Designing a minibinder against NADH-quinone oxidoreductase subunit C

The target was NADH-quinone oxidoreductase subunit C from Ignisphaera, possibly a single domain of it.

Target sequence: MKPNRDVYIVEAKNIREIMKNLKNIYEDNLYLATIVGVDKIKENLFELNYFIHIVPLGKTIVIKTYIPRNEPKIDTILDIFPGSYEAEAEIYDLLGIEFIGNNYLRRGFFVPADVVSQNIYPLRKDAQV

Starting binder, 63 residues: SEEEESLEIFLEIAKIIAKSVKDGFFAIQSSGKVFVFDGNDDSGEPIIFESEEEYLEWLKKNR

Modelled complex:
């Protein structure tokens, strides 16, 4: 019984090095499935969960990290996992987390223009939509 | 066995993460508990938190 030992909590500053090293070891046998953002407003944090599939074993691992809600920035992994494009864009649009180095981010990908113009991030727990 | 293969992958990933975090900490979340490891202390016992909430409170004090 091993479901919970597949969740690794890491410091946000190390996200790129971890992802690079995972990719270097597993190469084409590893890919990013998605990224899920969570507003931990009580803790004044955002939680990011990177879901990674290891193909030959049919195994999914989670790399989880926390960033300050008042400085919601983390390095992009777009150059390591190009499949992260939509997930990073969605999280930016819905939660306002900036992925540093992803120069393709813009609001309005998932959110209507009137919500964007009001500077509203719909998945934040203090959002008024 | 599937159990042995899963354990091998778990340990392999943990080693990769440990090498990547050099000066820092990483944690493993299992059965609601959080086990925090110092990347520089190969011989140290983990700091064990009974819940994610306890871990996050500790993180506030130490960040």
């Amino acid at each position: 019984m091993k479901p919970n030992r597949d969740v690794y909590i890491v410091e946000a500053k190390n996200i790129r090095e971890i992802m690079k090293n995972l990719k270097n070891i597993y190469e084409d046998n590893l890919y990013l499935a998605t990224i899920v953002g969570v507003d931990k407003i009580k803790e004044n944090l955002f939680e990011l969960n990177y879901f990674i599939h290891i193909v030959p074993l049919g195994k999914t691992i989670v790399i989880k990290t926390y960033i300050p809600r008042n400085e919601p920035k983390i390095d992009t992994i777009l150059d390591i996992f190009p499949g992260s494009y939509e997930a990073e864009a969605e999280i930016y649009d819905l939660l306002g987390i900036e992925f540093i180095g992803n120069n393709y981010l813009r609001r309005g990908f998932f959110v209507p223009a009137d919500v964007v113009s009001q500077n509203i991030y719909p998945l934040r727990k203090d959002a008024q939509v | 066995s599937e159990e042995e293969e899963s354990l091998e992958i778990f340990l392999e990933i943990a080693k990769i993460i440990a090498k990547s975090v050099k000066d820092g900490f990483f944690a493993i979340q299992s059965s609601g508990k959080v086990f925090v490891f110092d990347g520089n202390d190969d011989s140290g016992e983990p700091i064990i938190f009974e819940s994610e909430e306890e871990y996050l409170e500790w993180l506030k004090k130490n960040r």

The site spanned the target strand around Tyr8, the helix running past Leu22, and a neighboring surface around Tyr66. All structures and binding changes here were computed, and none was measured. Each trial made swaps in the best binder so far, the baseline.

Trial 1 combined p.Tyr55Gly and p.Leu56Ala and was inferior by the score. From the binder's second helix, the tyrosine had rested against target Ile9 and Tyr66, and the leucine against target Glu43 and Tyr66. Neither small replacement kept a steady contact, and the binder shifted, suggesting that this patch needed bulk.

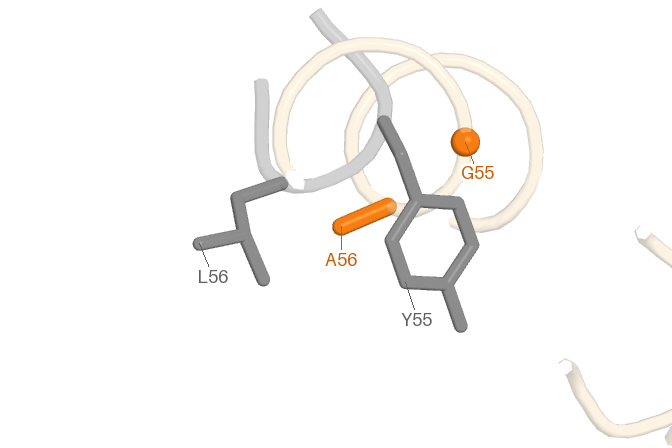
Swaps p.Tyr55Gly and p.Leu56Ala, with the old binder overlaid on the new pose, old side chains gray and new orange; target residues, blue in close-ups, are too distant to appear. These views use one predicted model apiece and draw its polar contacts as dashes; the text follows the consensus of the predictions, so the two can differ.

Trial 2, p.Val21Asn with p.Gly24Ser, was expected to reduce affinity. Both new residues hydrogen-bonded to target Asn14, and the serine also to target Glu11. However, nonpolar contacts with target Leu22 and Ile9 disappeared elsewhere, and exposed hydrogen bonds, which compete with water, may not have compensated.

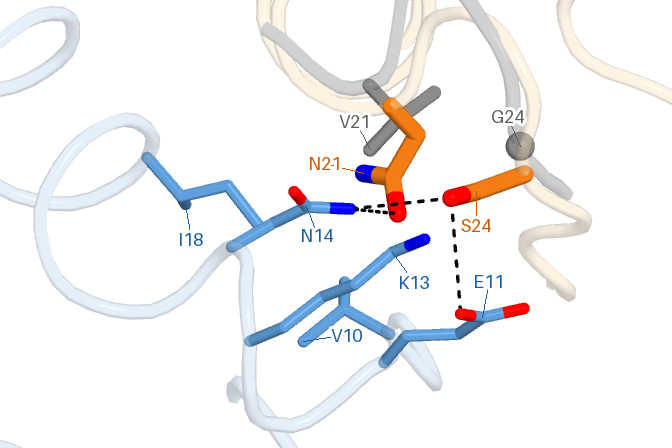
Swaps p.Val21Asn and p.Gly24Ser near target Glu11 and Asn14.

Trial 3 paired p.Gln29Glu with p.Val34Ile and was predicted to boost binding. On the binder's first strand, position 29 kept its backbone pairing with target Val7, while its hydrogen bond to target Lys64 became a salt bridge. The isoleucine touched target Ile9 as valine had, and binder Glu52 gained a salt bridge to target Lys40. Charge matching plausibly helped, though neither swap was tested alone. Both entered the baseline.

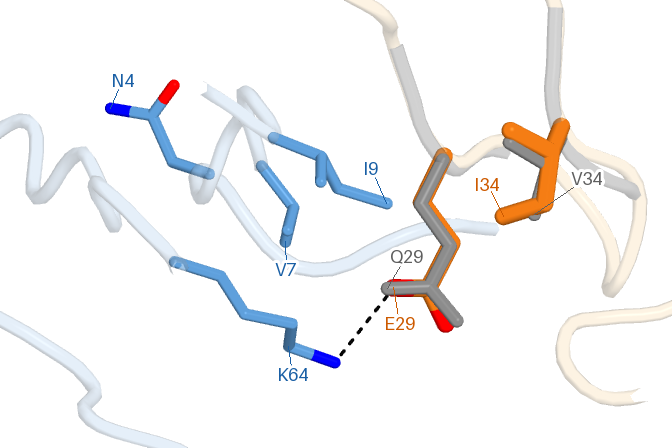
Swaps p.Gln29Glu and p.Val34Ile near target Val7, Ile9 and Lys64.

Trial 4 brought p.Glu5Tyr, p.Glu12Arg, p.Glu29Lys and p.Glu52Met, and was far inferior by the score. No reliable pose emerged. The swaps removed acids that had bonded to target Tyr26, Lys40, Lys64 and Tyr66, and a lysine at 29 might also have repelled target Lys64.

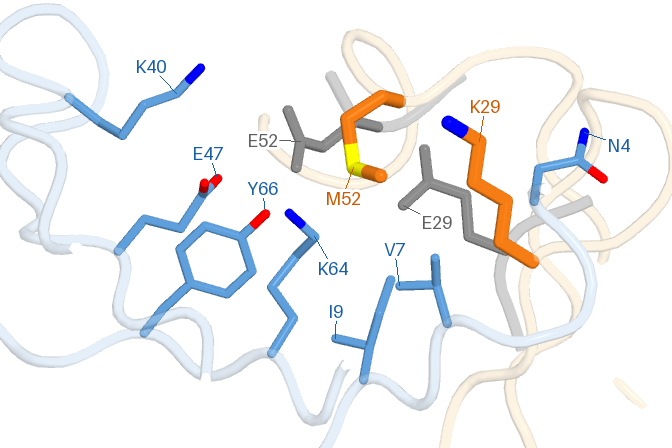
Swaps p.Glu52Met and p.Glu29Lys near target Lys40, Lys64 and Tyr66.

In trial 5, p.Ser20His, p.Gly24Asn, p.Ala27Tyr and p.Glu29Met were predicted to diminish binding greatly. The binder moved, and positions 27 and 29 lost their backbone pairing with target Ile9 and Val7. The salt bridge from 29 went too, as did the hydrogen bond from 20 to target Asn21. Tyrosine may have been too bulky where the strands met.

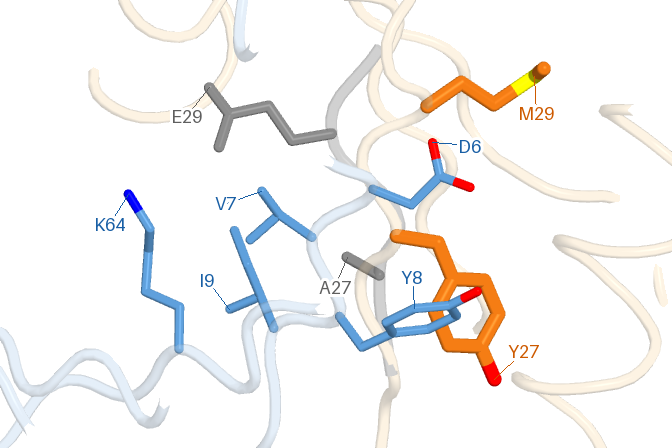
Swaps p.Ala27Tyr and p.Glu29Met near target Val7, Tyr8, Ile9 and Lys64.

Trial 6 made p.Val21Glu, p.Ala27Gln, p.Ser30Asp and p.Leu56Tyr, with a large expected reduction in affinity. Valine had touched target Asn14, alanine had paired with target Ile9, and leucine had lain against target Glu43, Leu45 and Tyr66. The variant could not be placed with confidence, leaving the cause open.

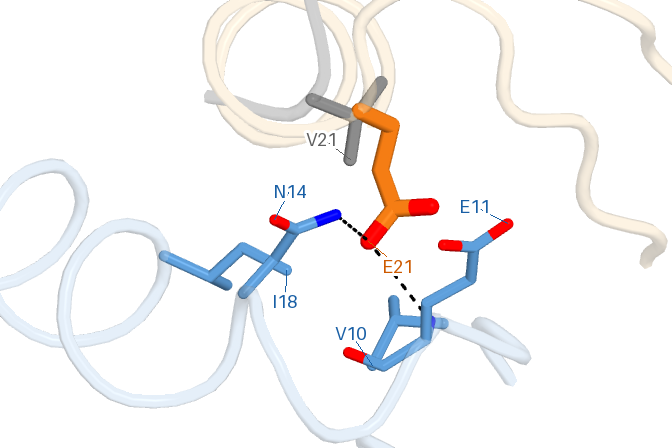
Swap p.Val21Glu near target Glu11, Asn14 and Ile18.

For trial 7, p.Ser20Lys and p.Ala27Val, the score was far inferior. Again the pose was uncertain. Serine had nestled against target Glu17, Ile18 and Asn21, and alanine against target Ile9. A long lysine or a branched valine could have crowded these spaces.

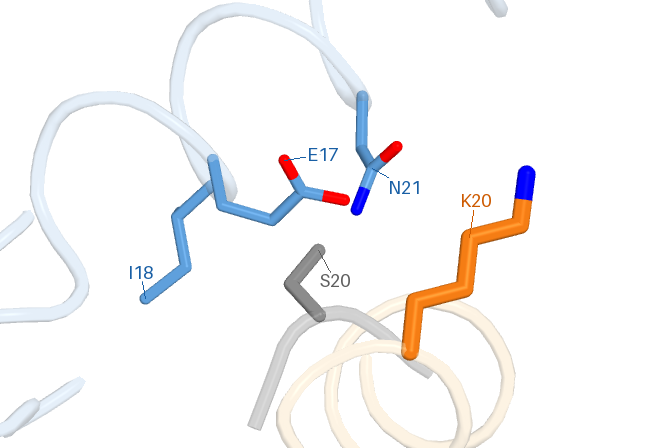
Swap p.Ser20Lys near target Glu17, Ile18 and Asn21.

Trial 8 introduced p.Ile16Val and p.Ile28Met, which were expected to reduce affinity sharply. Valine still met target Asn21, Leu22 and Ile25, and methionine still met target Tyr8. Only a contact between binder Ile9 and target Lys59 vanished, so the contacts did not explain so large a drop.

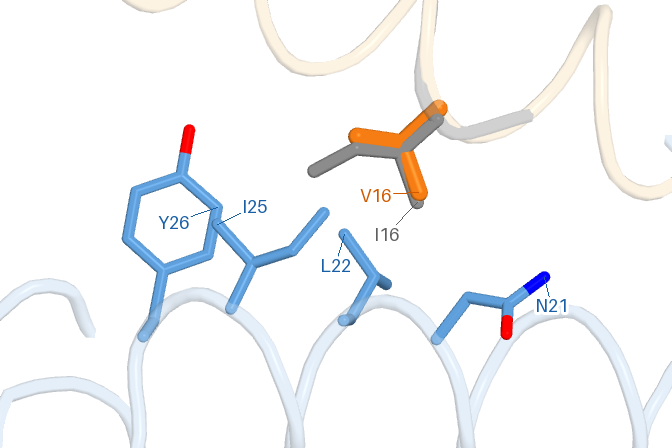
Swap p.Ile16Val near target Asn21, Leu22 and Ile25.

With p.Ala14Trp, p.Ala27Phe, p.Ser30Gln and p.Leu56Phe, trial 9 was predicted to diminish binding severely. No dependable pose was found. Aromatic rings replaced smaller side chains beside target Tyr8, Ile9 and Tyr66, so overcrowding was plausible, though no single swap could be blamed.

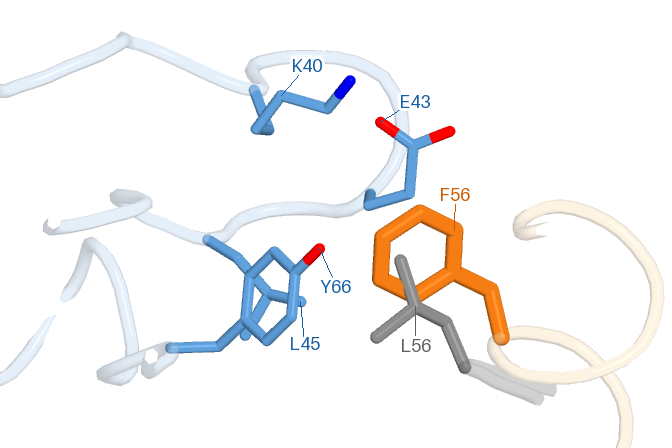
Swap p.Leu56Phe near target Glu43, Leu45 and Tyr66.

Trial 10, p.Phe10Gly and p.Phe26Thr, proved far inferior by the score. Position 10 kept its hydrogen bond to target Tyr8 but lost the ring that had leaned on target Asp6 and Tyr8. Position 26 only grazed the target before and after. Glycine may also have loosened the binder's first helix, which lost contacts with target Tyr26, Leu57 and Lys59.

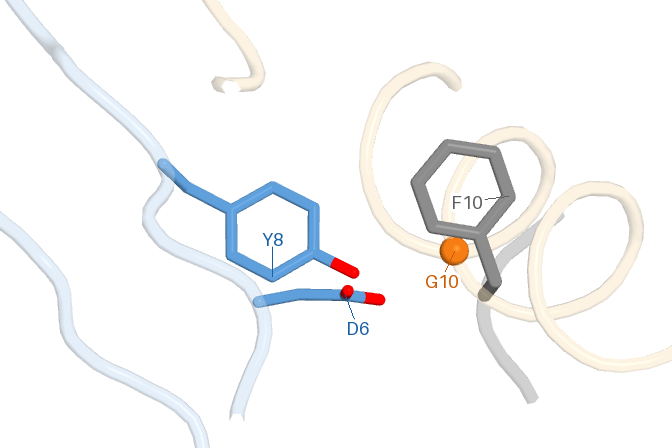
Swap p.Phe10Gly near target Asp6 and Tyr8.

Trial 11 tested p.Ile28Gln and p.Ser31Asn and was expected to reduce affinity. Glutamine still touched target Tyr8, and loop position 31 stayed clear of the target. The contacts offered no explanation, though isoleucine's branched, nonpolar shape may suit this strand better than either glutamine or methionine.

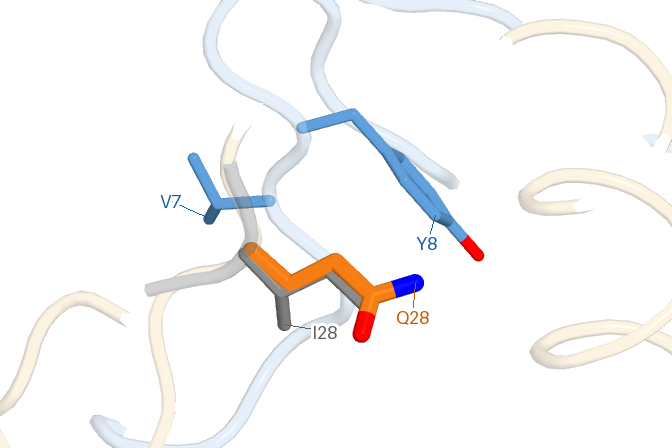
Swap p.Ile28Gln near target Val7 and Tyr8.

In trial 12, p.Ser6Asn and p.Ile9Ala were inferior by the score. Asparagine preserved the hydrogen bond to target Lys59, but alanine no longer reached target Ile54, and binder Phe10 lost its bond to target Tyr8. The shorter side chain probably left a hydrophobic patch underfilled.

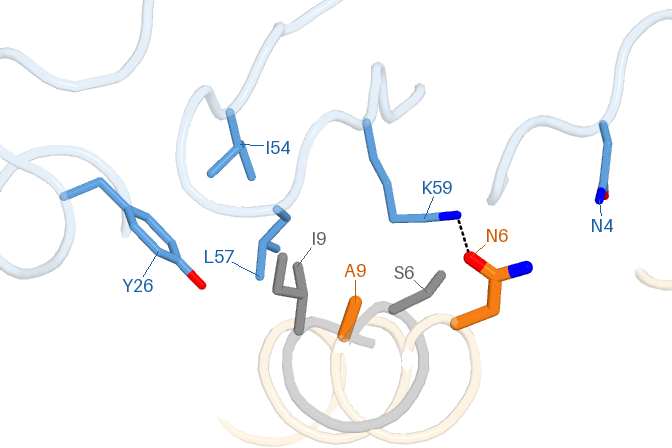
Swaps p.Ile9Ala and p.Ser6Asn near target Ile54, Leu57 and Lys59.

Trial 13 joined p.Glu12Tyr to p.Ile17Phe, and predicted binding was much diminished. Position 12 lost its hydrogen bond to target Tyr26. Phenylalanine reached beyond target Tyr8 and Ile18 to Leu22 and Ile63, but binder Ile13 lost target Leu22 and Tyr26. The ring may have gained contacts at its neighbor's expense.

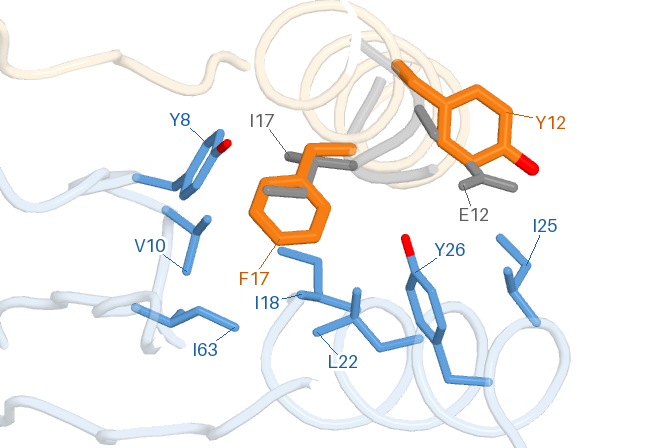
Swaps p.Ile17Phe and p.Glu12Tyr near target Tyr8, Leu22, Tyr26 and Ile63.

A steep reduction in affinity was expected from trial 14, p.Phe26Leu with p.Leu56Lys. The pose was unreliable. Lysine put a charge where leucine had covered target Leu45 and Tyr66, while the phenylalanine, hardly touching the target, may have supported the binder's fold.

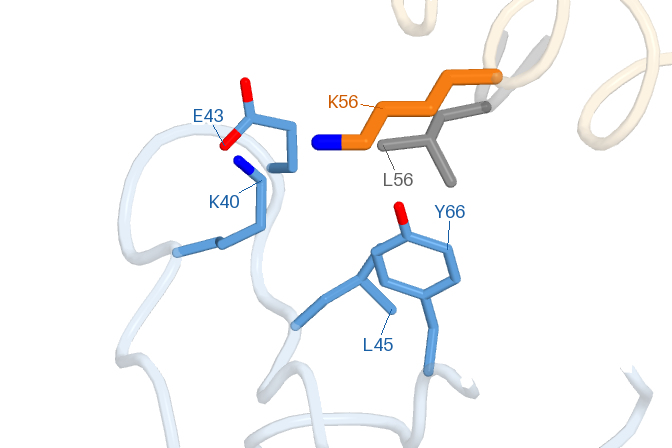
Swap p.Leu56Lys, overlaid on the earlier design's pose, near target Glu43, Leu45 and Tyr66.

Trial 15, p.Ile13Val with p.Ser20Thr, was expected to enhance affinity. Valine retained target Tyr8, Leu22, Tyr26 and Ile61, and threonine retained the hydrogen bond to target Asn21. Binder Ile17 newly reached target Val10. The first helix perhaps settled more snugly, though the contacts changed too little to be sure. Both swaps were carried forward.

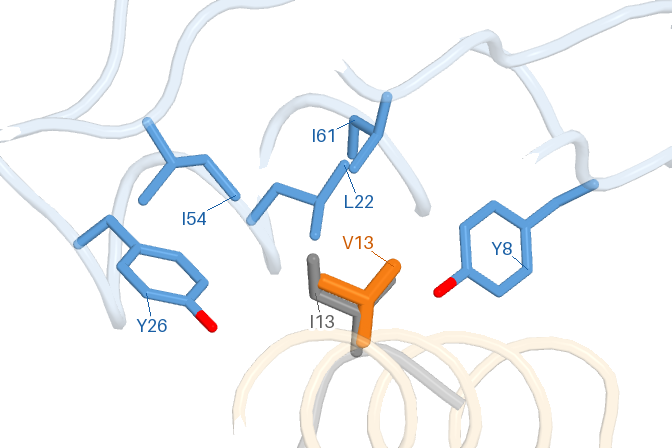
Swap p.Ile13Val near target Tyr8, Leu22, Tyr26 and Ile61.

Trial 16 combined p.Glu8Lys, p.Ser31Asp, p.Lys61Glu and p.Arg63Met, and was superior by the score. The first three positions had no lasting target contact before or after. At the binder's C-terminus, arginine's salt bridge to target Glu11 gave way to methionine lying against target Leu45, Ile67 and Pro68, while binder Tyr55 and Leu59 gained contact with target Tyr66. Covering this nonpolar surface was a likely benefit, although the methionine was not tested alone. All four swaps were kept.

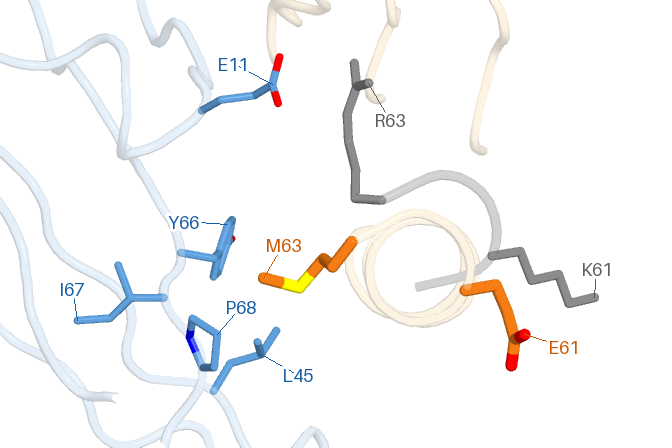
Swaps p.Arg63Met and p.Lys61Glu near target Glu11, Leu45, Ile67 and Pro68.

The best design overall thus carried the swaps of trials 3, 15 and 16. It was far superior to the start by the score, with a confidently predicted interface.

Final binder: SEEEESLKIFLEVAKIIAKTVKDGFFAIESDGKIFVFDGNDDSGEPIIFESEEEYLEWLKENM

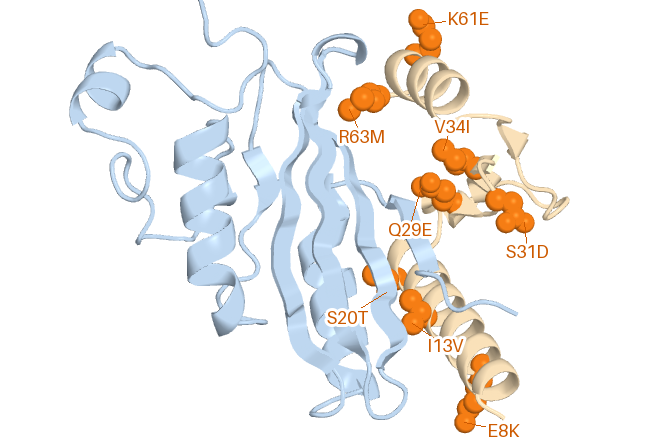
The final complex, with the target pale blue, the binder pale orange and side chains differing from the start as orange spheres.

What did this target want? With the caution that swaps always came in groups, the predictions favored three features. The first was a closely fitted, largely nonpolar helix face: binder Ile9, Phe10, Val13, Ile16 and Ile17 over the surface around target Tyr8, Leu22 and Ile54, edged by hydrogen bonds from binder Glu12 to target Tyr26 and from a small hydroxyl residue at 20 to target Asn21.

The second was a binder strand paired with target Val7 and Ile9, with alanine at 27, isoleucine at 28 and an acid at 29 facing target Lys64. The third was hydrophobic cover around target Leu45 and Tyr66 from binder Tyr55, Leu56, Leu59 and Met63, with binder Glu52 meeting target Lys40.

The predictions disfavored designs that enlarged binder position 27, put bulky residues at 20, replaced Leu56, stripped the large side chains from 9, 10 or 55, or removed the acids facing the target's lysines.